# Designing a minibinder against a DUF2383 protein

## The starting design

The starting design is a 94-residue minibinder that lays two helices against a mostly helical surface of its target, a DUF2383 domain-containing protein from Nevskiaceae.

Target sequence: MDDTIKTLNNLIETSEDGLKGFKEAAEKATEAKLKLLFNERAAACQQSANELQSLVTSLGGKPETSGSVAGAAHRGWVKVKAAVSDSNVAVLEEVERGEDYAKAAYGKALKANLPPQVRSVVERQYQGVLSNHDRIRDLRNQYRAAA

Starting binder sequence: DDDDDLDELERKLRRLREVAREHEQEYRNMFRELREELREARRDGDDDEDSEEAEEYLEEQIERLESAYEDFREDAEEDIRELEEAIRRERRRR

Predicted structure:
């Protein structure tokens, strides 16, 4: 049970980093279609964090509420880079790296021995991460080629 | 016209180098803070499970920060090279 709570809190931290990353990406992107995409992904990350927090609470644990130091450092670089270069490429690269980390974090979580109800939620969220990762990578490649 | 384009590229390159250097210092500060927190956690809670949990978390955060730092270095070096090439192309054009 404590191992399950630790696993969920790591995914909450990951989802909080995603939320912050997509919100900042939406702010810095210059095209409406990217802003819409990033705001939709931010909302999805918020929903994922909320779901996982509810699971932790129902298991008697204390839910994580913040992102990581590494995530904050990464976002800090993207912010200053976007001010001196192509901001659309910069933010797509940032969110793609974040999605790489999320994909790995969810994959590791699913290798743990999770209760069935917890596993079901984590697996559904993982499928969302996989789908978004492929979409972001394709957009990043498109924008880098056009730049 | 051509002088304006080259001046802009050179200004961008100087600015990019400046922000990369400043962000390098930010990484040094973040590493120092995390390592200090880890040392404090080791001193204060040697003998209990909560202390081990805090140490493990901080060790993981340091590992993640090391990976983020490596990514930042590669990204900054690539962007600087691209601007340097763009400046060389613009100089050859005129």
């Amino acid at each position: 049970m404590d191992d399950t709570i630790k696993t969920l809190n790591n995914l909450i931290e990951t989802s909080e980093d995603g939320l912050k990353g997509f919100k900042e990406a939406a702010e810095k992107a210059t095209e409406a279609k990217l802003k819409l995409l990033f705001n939709e992904r931010a909302a999805a990350c918020q929903q994922s964090a909320n779901e996982l927090q509810s699971l932790v609470t129902s298991l008697g644990g204390k839910p994580e509420t913040s992102g990581s130091v590494a995530g904050a450092a990464h976002r800090g670089w993207v912010k200053v880079k976007a001010a001196v270069s192509d901001s659309n490429v910069a933010v797509l690269e940032e969110v793609e790296r974040g999605e790489d980390y999320a994909k790995a974090a969810y994959g590791k979580a699913l290798k743990a021995n999770l209760p069935p109800q917890v596993r079901s939620v984590v697996e559904r969220q993982y499928q969302g991460v996989l789908s978004n990762h492929d979409r972001i990578r394709d957009l990043r490649n498109q924008y880098r080629a056009a730049a | 016209d051509d002088d304006d384009d080259l001046d802009e590229l050179e200004r961008k390159l100087r600015r990019l180098r400046e922000v990369a250097r400043e962000h390098e210092q930010e990484y040094r500060n973040m590493f120092r803070e995390l390592r200090e927190e880890l040392r404090e956690a080791r001193r204060d809670g040697d003998d209990d499970e909560d202390s081990e949990e805090a140490e493990e978390y901080l060790e993981e955060q340091i590992e993640r920060l090391e990976s983020a730092y490596e990514d930042f270095r590669e990204d900054a070096e690539e962007d600087i090279r691209e601007l340097e090439e763009a400046i060389r192309r613009e100089r050859r054009r005129r």

Binder helix 1 follows a largely nonpolar strip of the target running from Val69 through Ala73 and Trp77 to Val84. Helix 2 shares part of that strip and adds polar contacts, including salt bridges from its Arg64 to target Glu13 and Asp17.

All structures and outcomes here are computed, and none has been confirmed by experiment. Each variant is built on, and compared with, the best design so far, called the working design.

## His23Ser

Once His23Ser is introduced, the design is predicted to become a much weaker binder. In helix 1, His23 rests on target Gly76 and Trp77 and hydrogen-bonds to the backbone of Ala73 and Trp77. With serine, no reliable complex emerges, probably because so short a side chain cannot cover that surface. Histidine stays.

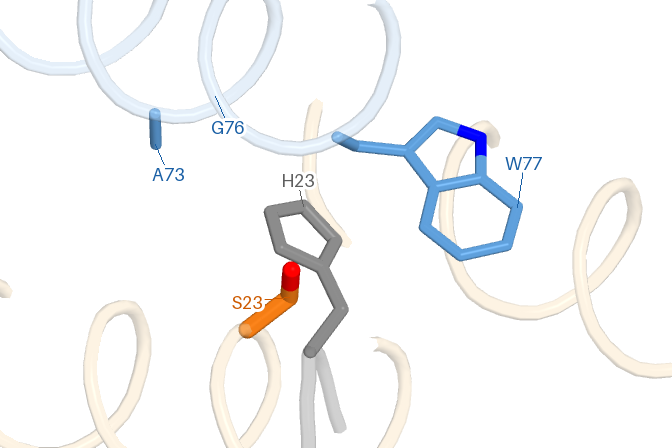
His23Ser beside target Ala73, Gly76 and Trp77, with the old side chain gray, the new one orange and target residues blue, as in all close-ups. The close-ups each come from a single predicted structure, whose polar contacts are dashed; the text follows the consensus of the predictions, so the two can differ.

## His23Tyr

For the His23Tyr variant, predicted binding improves greatly. Tyrosine keeps histidine's packing partners and backbone hydrogen bonds, and its larger ring may better cover the space over target Gly76, which has no side chain. Elsewhere, binder Val19, Tyr57 and Ala68 gain packing against target Trp77, Glu13 and His74 respectively, while binder Leu65 leaves target Ala70. This variant becomes the working design.

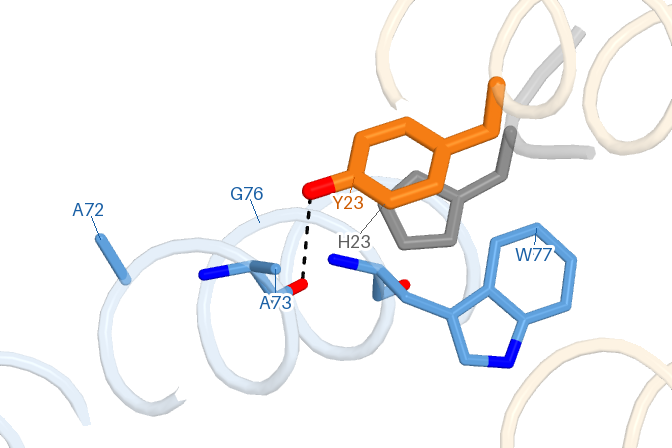
His23Tyr with target Ala72, Ala73, Gly76 and Trp77.

## Asp79Glu

The modelled effect of Asp79Glu on binding is a large reduction. Asp79, in helix 2, forms a salt bridge with target Lys81. Glutamate preserves the charge, yet the binder's placement becomes uncertain, suggesting that the extra methylene puts the carboxylate in a poorer position. Aspartate is retained.

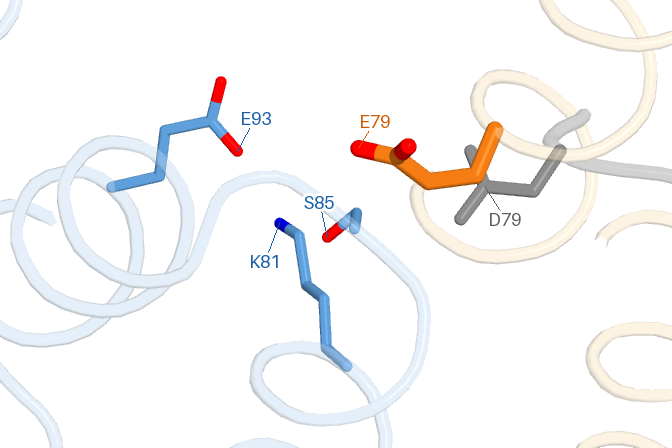
Asp79Glu with target Lys81, Ser85 and Glu93.

## Tyr23Met

For the Tyr23Met variant, we'd expect binding far weaker than the working design's. Tyrosine's packing and backbone bonds around target Trp77 give way to an unreliable model. Methionine has length but lacks a ring and a hydrogen-bond donor in its side chain. Histidine and tyrosine offer both, and serine has no ring, so a polar aromatic seems to suit this site. Tyrosine stays.

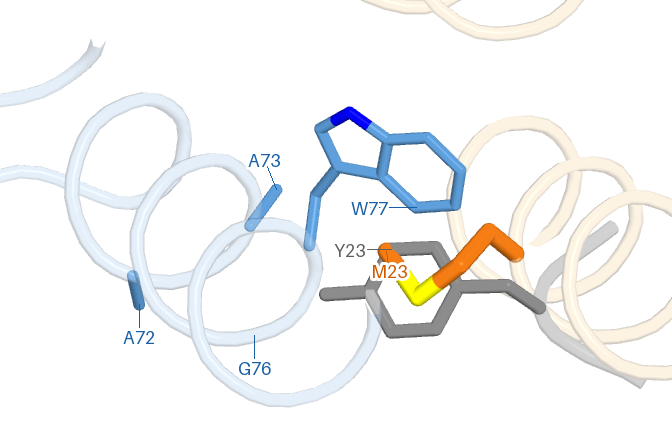
Tyr23Met with target Ala72, Ala73, Gly76 and Trp77.

## Asp75Glu

With Asp75Glu in place, the design becomes a much weaker binder in the prediction. Asp75, in helix 2, both hydrogen-bonds to target Trp77 and pairs with target Lys81. The glutamate version finds no convincing arrangement, perhaps because a longer side chain cannot satisfy both partners at once. The replacement is dropped.

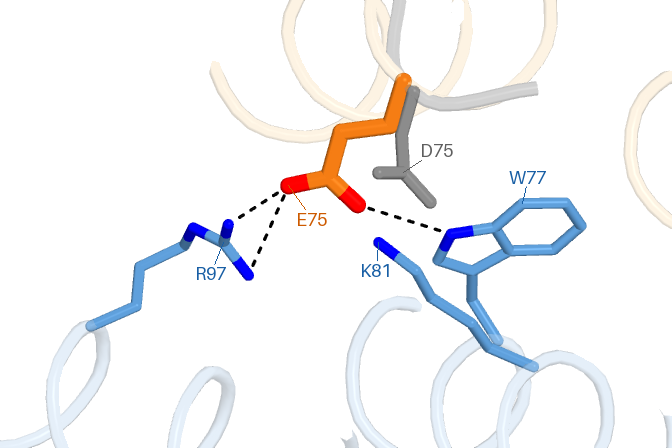
Asp75Glu with target Trp77, Lys81 and Arg97.

## Leu16Phe

For the Leu16Phe variant, predicted binding persists essentially unchanged. Leu16, in helix 1, only grazes target Trp77 and Val84, whereas phenylalanine packs against both and against Lys81. Binder Tyr57 meanwhile loses its packing on target Glu13. Added contact need not bring a net gain, and leucine is kept.

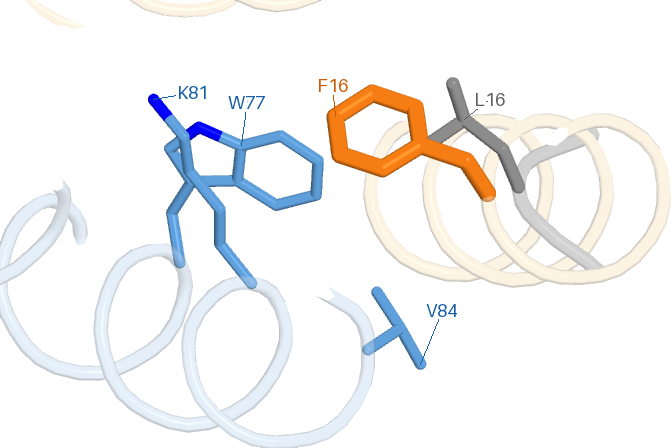
Leu16Phe with target Trp77, Lys81 and Val84.

## Arg15Phe

Judged against the working design, Arg15Phe greatly reduces predicted binding. Arg15, in helix 1, lies against target Val84, and with phenylalanine the complex cannot be modelled with confidence. That nonpolar contact does not explain the loss, though a flexible chain with a water-friendly tip may suit this end of the interface better than a rigid ring. Arginine remains.

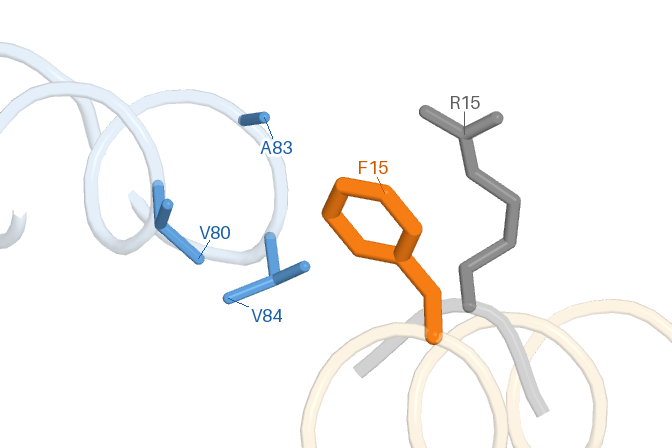
Arg15Phe with target Val80, Ala83 and Val84.

## Asp71Ser

For the Asp71Ser variant, we'd expect weaker binding than the working design's. Asp71, in helix 2, packs against target His74. Serine gives up that contact and merely brushes target Arg97, so the smaller side chain probably leaves this patch underfilled. It is not adopted.

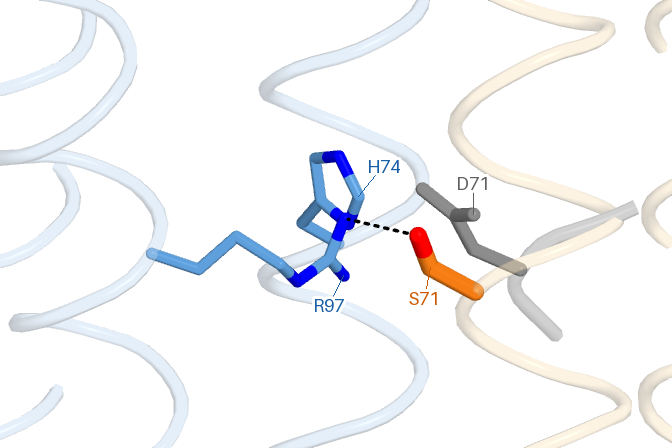
Asp71Ser with target His74 and Arg97.

## Ala68Val

Once Ala68Val is introduced, the design is expected to bind much more weakly. Ala68, in helix 2, sits against target His74, and valine leaves the binder without a well-defined position. Its branched side chain may crowd the closely approaching helices, and it also favors helix formation less than alanine does. Alanine stays.

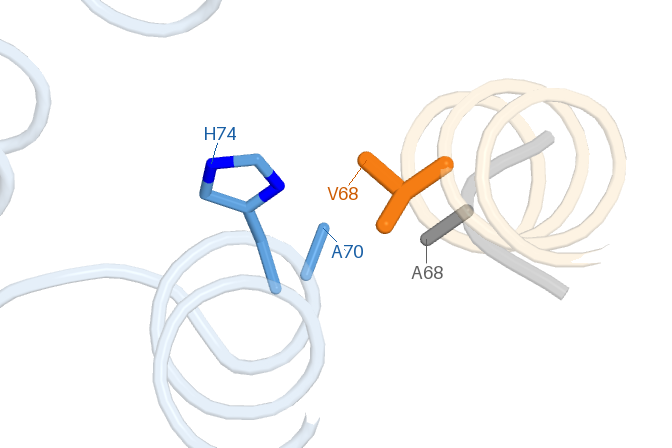
Ala68Val with target Ala70 and His74.

## Gln61Leu

For the Gln61Leu variant, modelled binding deteriorates sharply. Gln61, in helix 2, hydrogen-bonds to target Glu13 and to the backbone of target Val69. Leucine's side chain can make neither bond, which plausibly explains why no dependable complex appears. Glutamine is retained.

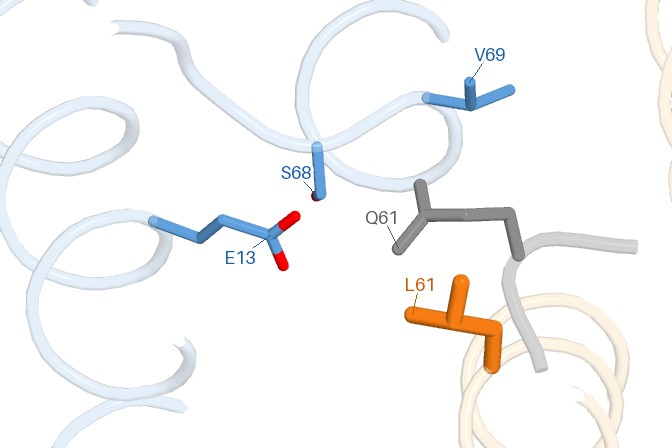
Gln61Leu with target Glu13, Ser68 and Val69.

## Asp71Tyr

The predicted effect of Asp71Tyr on binding is an improvement. Tyrosine keeps aspartate's packing against target His74 and extends it to Arg97, although binder Tyr57 stops packing on target Glu13. Aromatic rings pair well with histidine and arginine, and the trend from serine through aspartate to tyrosine suggests that coverage matters here. The working design now carries His23Tyr+Asp71Tyr.

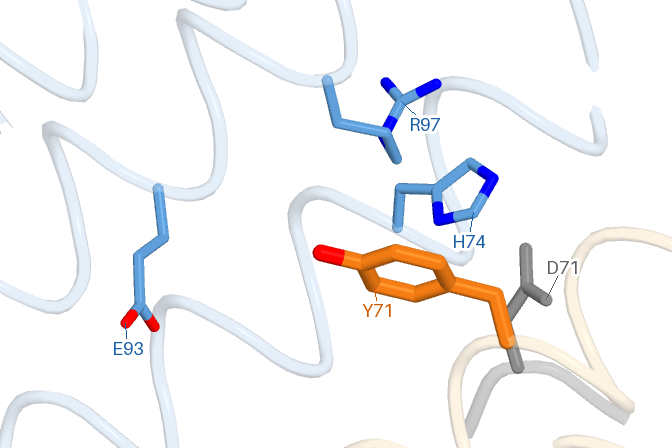
Asp71Tyr with target His74, Glu93 and Arg97.

## Glu78Pro

For the Glu78Pro variant, we'd expect binding to fall far below the working design's. Glu78, in helix 2, forms a salt bridge with target Arg144, and the proline version yields no trustworthy complex. Proline both removes the charge and disrupts helical hydrogen bonding, so either could be responsible. Glutamate stays.

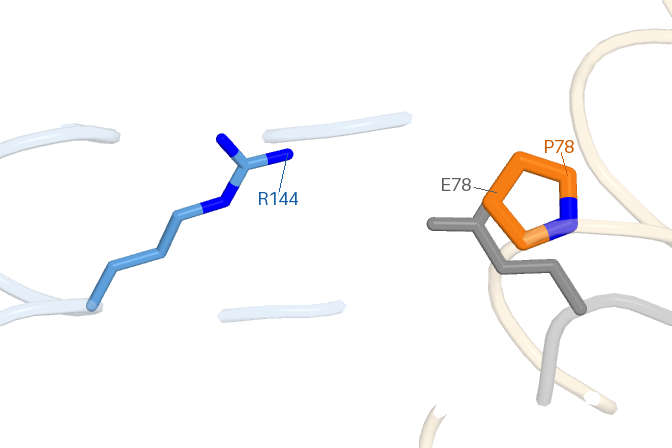
Glu78Pro with target Arg144.

## Ala68Glu

Once Ala68Glu is introduced, the design becomes a far weaker binder by prediction. Alanine packs against target Ala70 and His74. Glutamate loses Ala70 but keeps His74 and adds a hydrogen bond to it. Elsewhere, binder Tyr23 gains packing on target Ala73, and binder Asp75 is no longer close to the like charge of target Glu93.

These mostly favorable-looking changes do not explain the outcome. Together with valine, the result suggests a tight site that suits a small side chain. Alanine is kept.

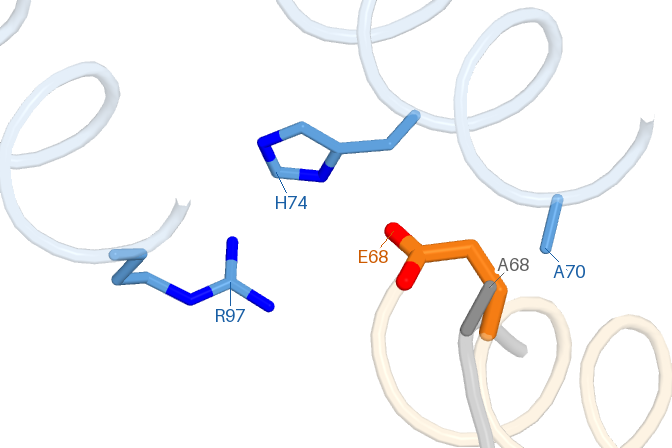
Ala68Glu with target Ala70, His74 and Arg97.

## Asp75Glu with Tyr71 present

For Asp75Glu on the current working design, computed binding deteriorates steeply. Aspartate still links target Trp77 and Lys81, now with target Glu93 nearby. Glutamate again gives no credible placement, so the apparent need for a short side chain holds with either residue at binder position 71. Aspartate remains.

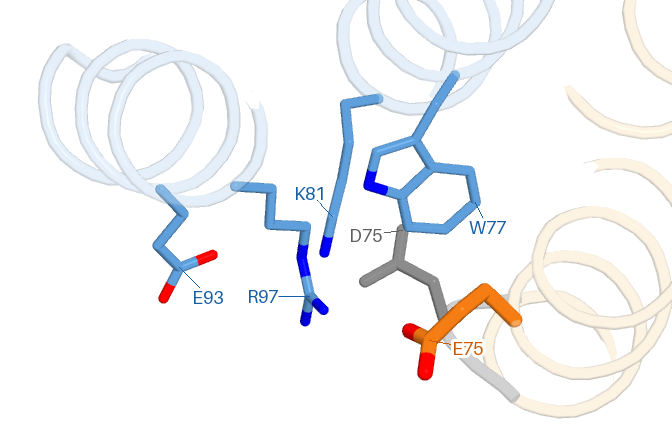
Asp75Glu with target Trp77, Lys81, Glu93 and Arg97.

## Leu34Ile

The effect of Leu34Ile on predicted binding is about neutral. Leu34, in helix 1, packs against target Val69, which isoleucine only skims. Loosening this contact seems to cost little when the side chain remains hydrophobic. The working design keeps leucine.

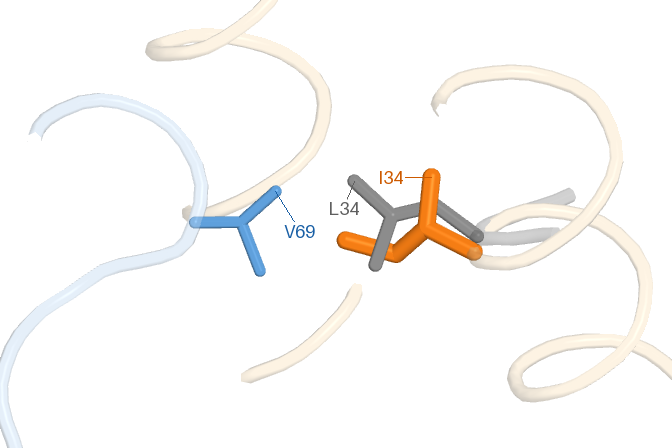
Leu34Ile with target Val69.

## Asp75Val

For the Asp75Val variant, we'd expect much weaker binding than the working design's. Valine removes the like-charge pairing with target Glu93, but cannot form aspartate's bonds to target Trp77 and Lys81, and the modelled complex is unreliable. Taken with glutamate, this suggests that both the carboxylate and its reach matter. Valine is not carried forward.

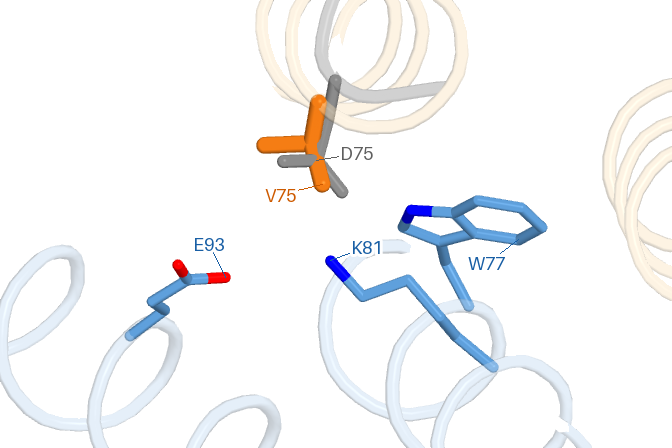
Asp75Val, with the variant laid onto the earlier design's pose, beside target Trp77, Lys81 and Glu93.

## The final design

The best design overall is His23Tyr+Asp71Tyr. Its interface is modelled with confidence, and its predicted binding is far stronger than the starting design's.

Final binder sequence: DDDDDLDELERKLRRLREVAREYEQEYRNMFRELREELREARRDGDDDEDSEEAEEYLEEQIERLESAYEYFREDAEEDIRELEEAIRRERRRR

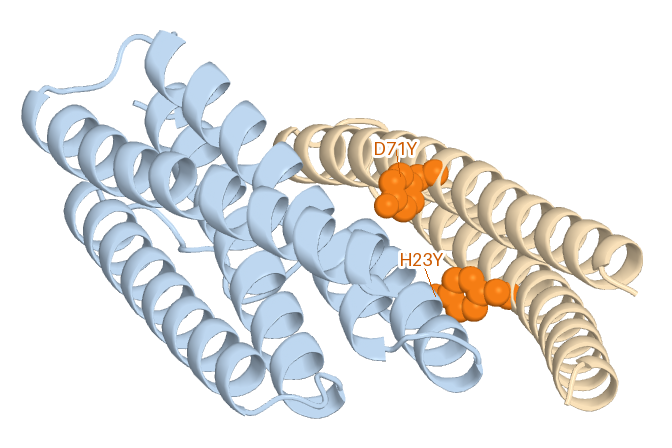
The final complex, with the target pale blue, the binder pale orange and the side chains that differ from the start as orange spheres.

## What this target wants from a binder

The predictions favor a nonpolar core around target Trp77, supplied by binder Val19, Ala20, Tyr23, Phe72 and Ala76. Position 23 prefers an aromatic ring that can hydrogen-bond to the target backbone, with tyrosine the best tested. A second tyrosine at binder position 71 covers target His74 and Arg97, while nearby position 68 does best as a small alanine.

Around this core, the predictions favor closely matched polar groups: binder Asp75 and Asp79 for target Lys81, Gln61 for the target Val69 backbone, and Glu78 for target Arg144. Binder Arg64 also bridges target Glu13 and Asp17, though its importance is untested. Binder positions 16 and 34 tolerate the hydrophobic alternatives tried, without a gain.

The predictions argue against lengthening binder Asp75 or Asp79, enlarging Ala68, removing the ring at 23 or shrinking residue 71. They also disfavor the nonpolar replacements tried at Arg15, Gln61 and Asp75, and proline at position 78 of helix 2.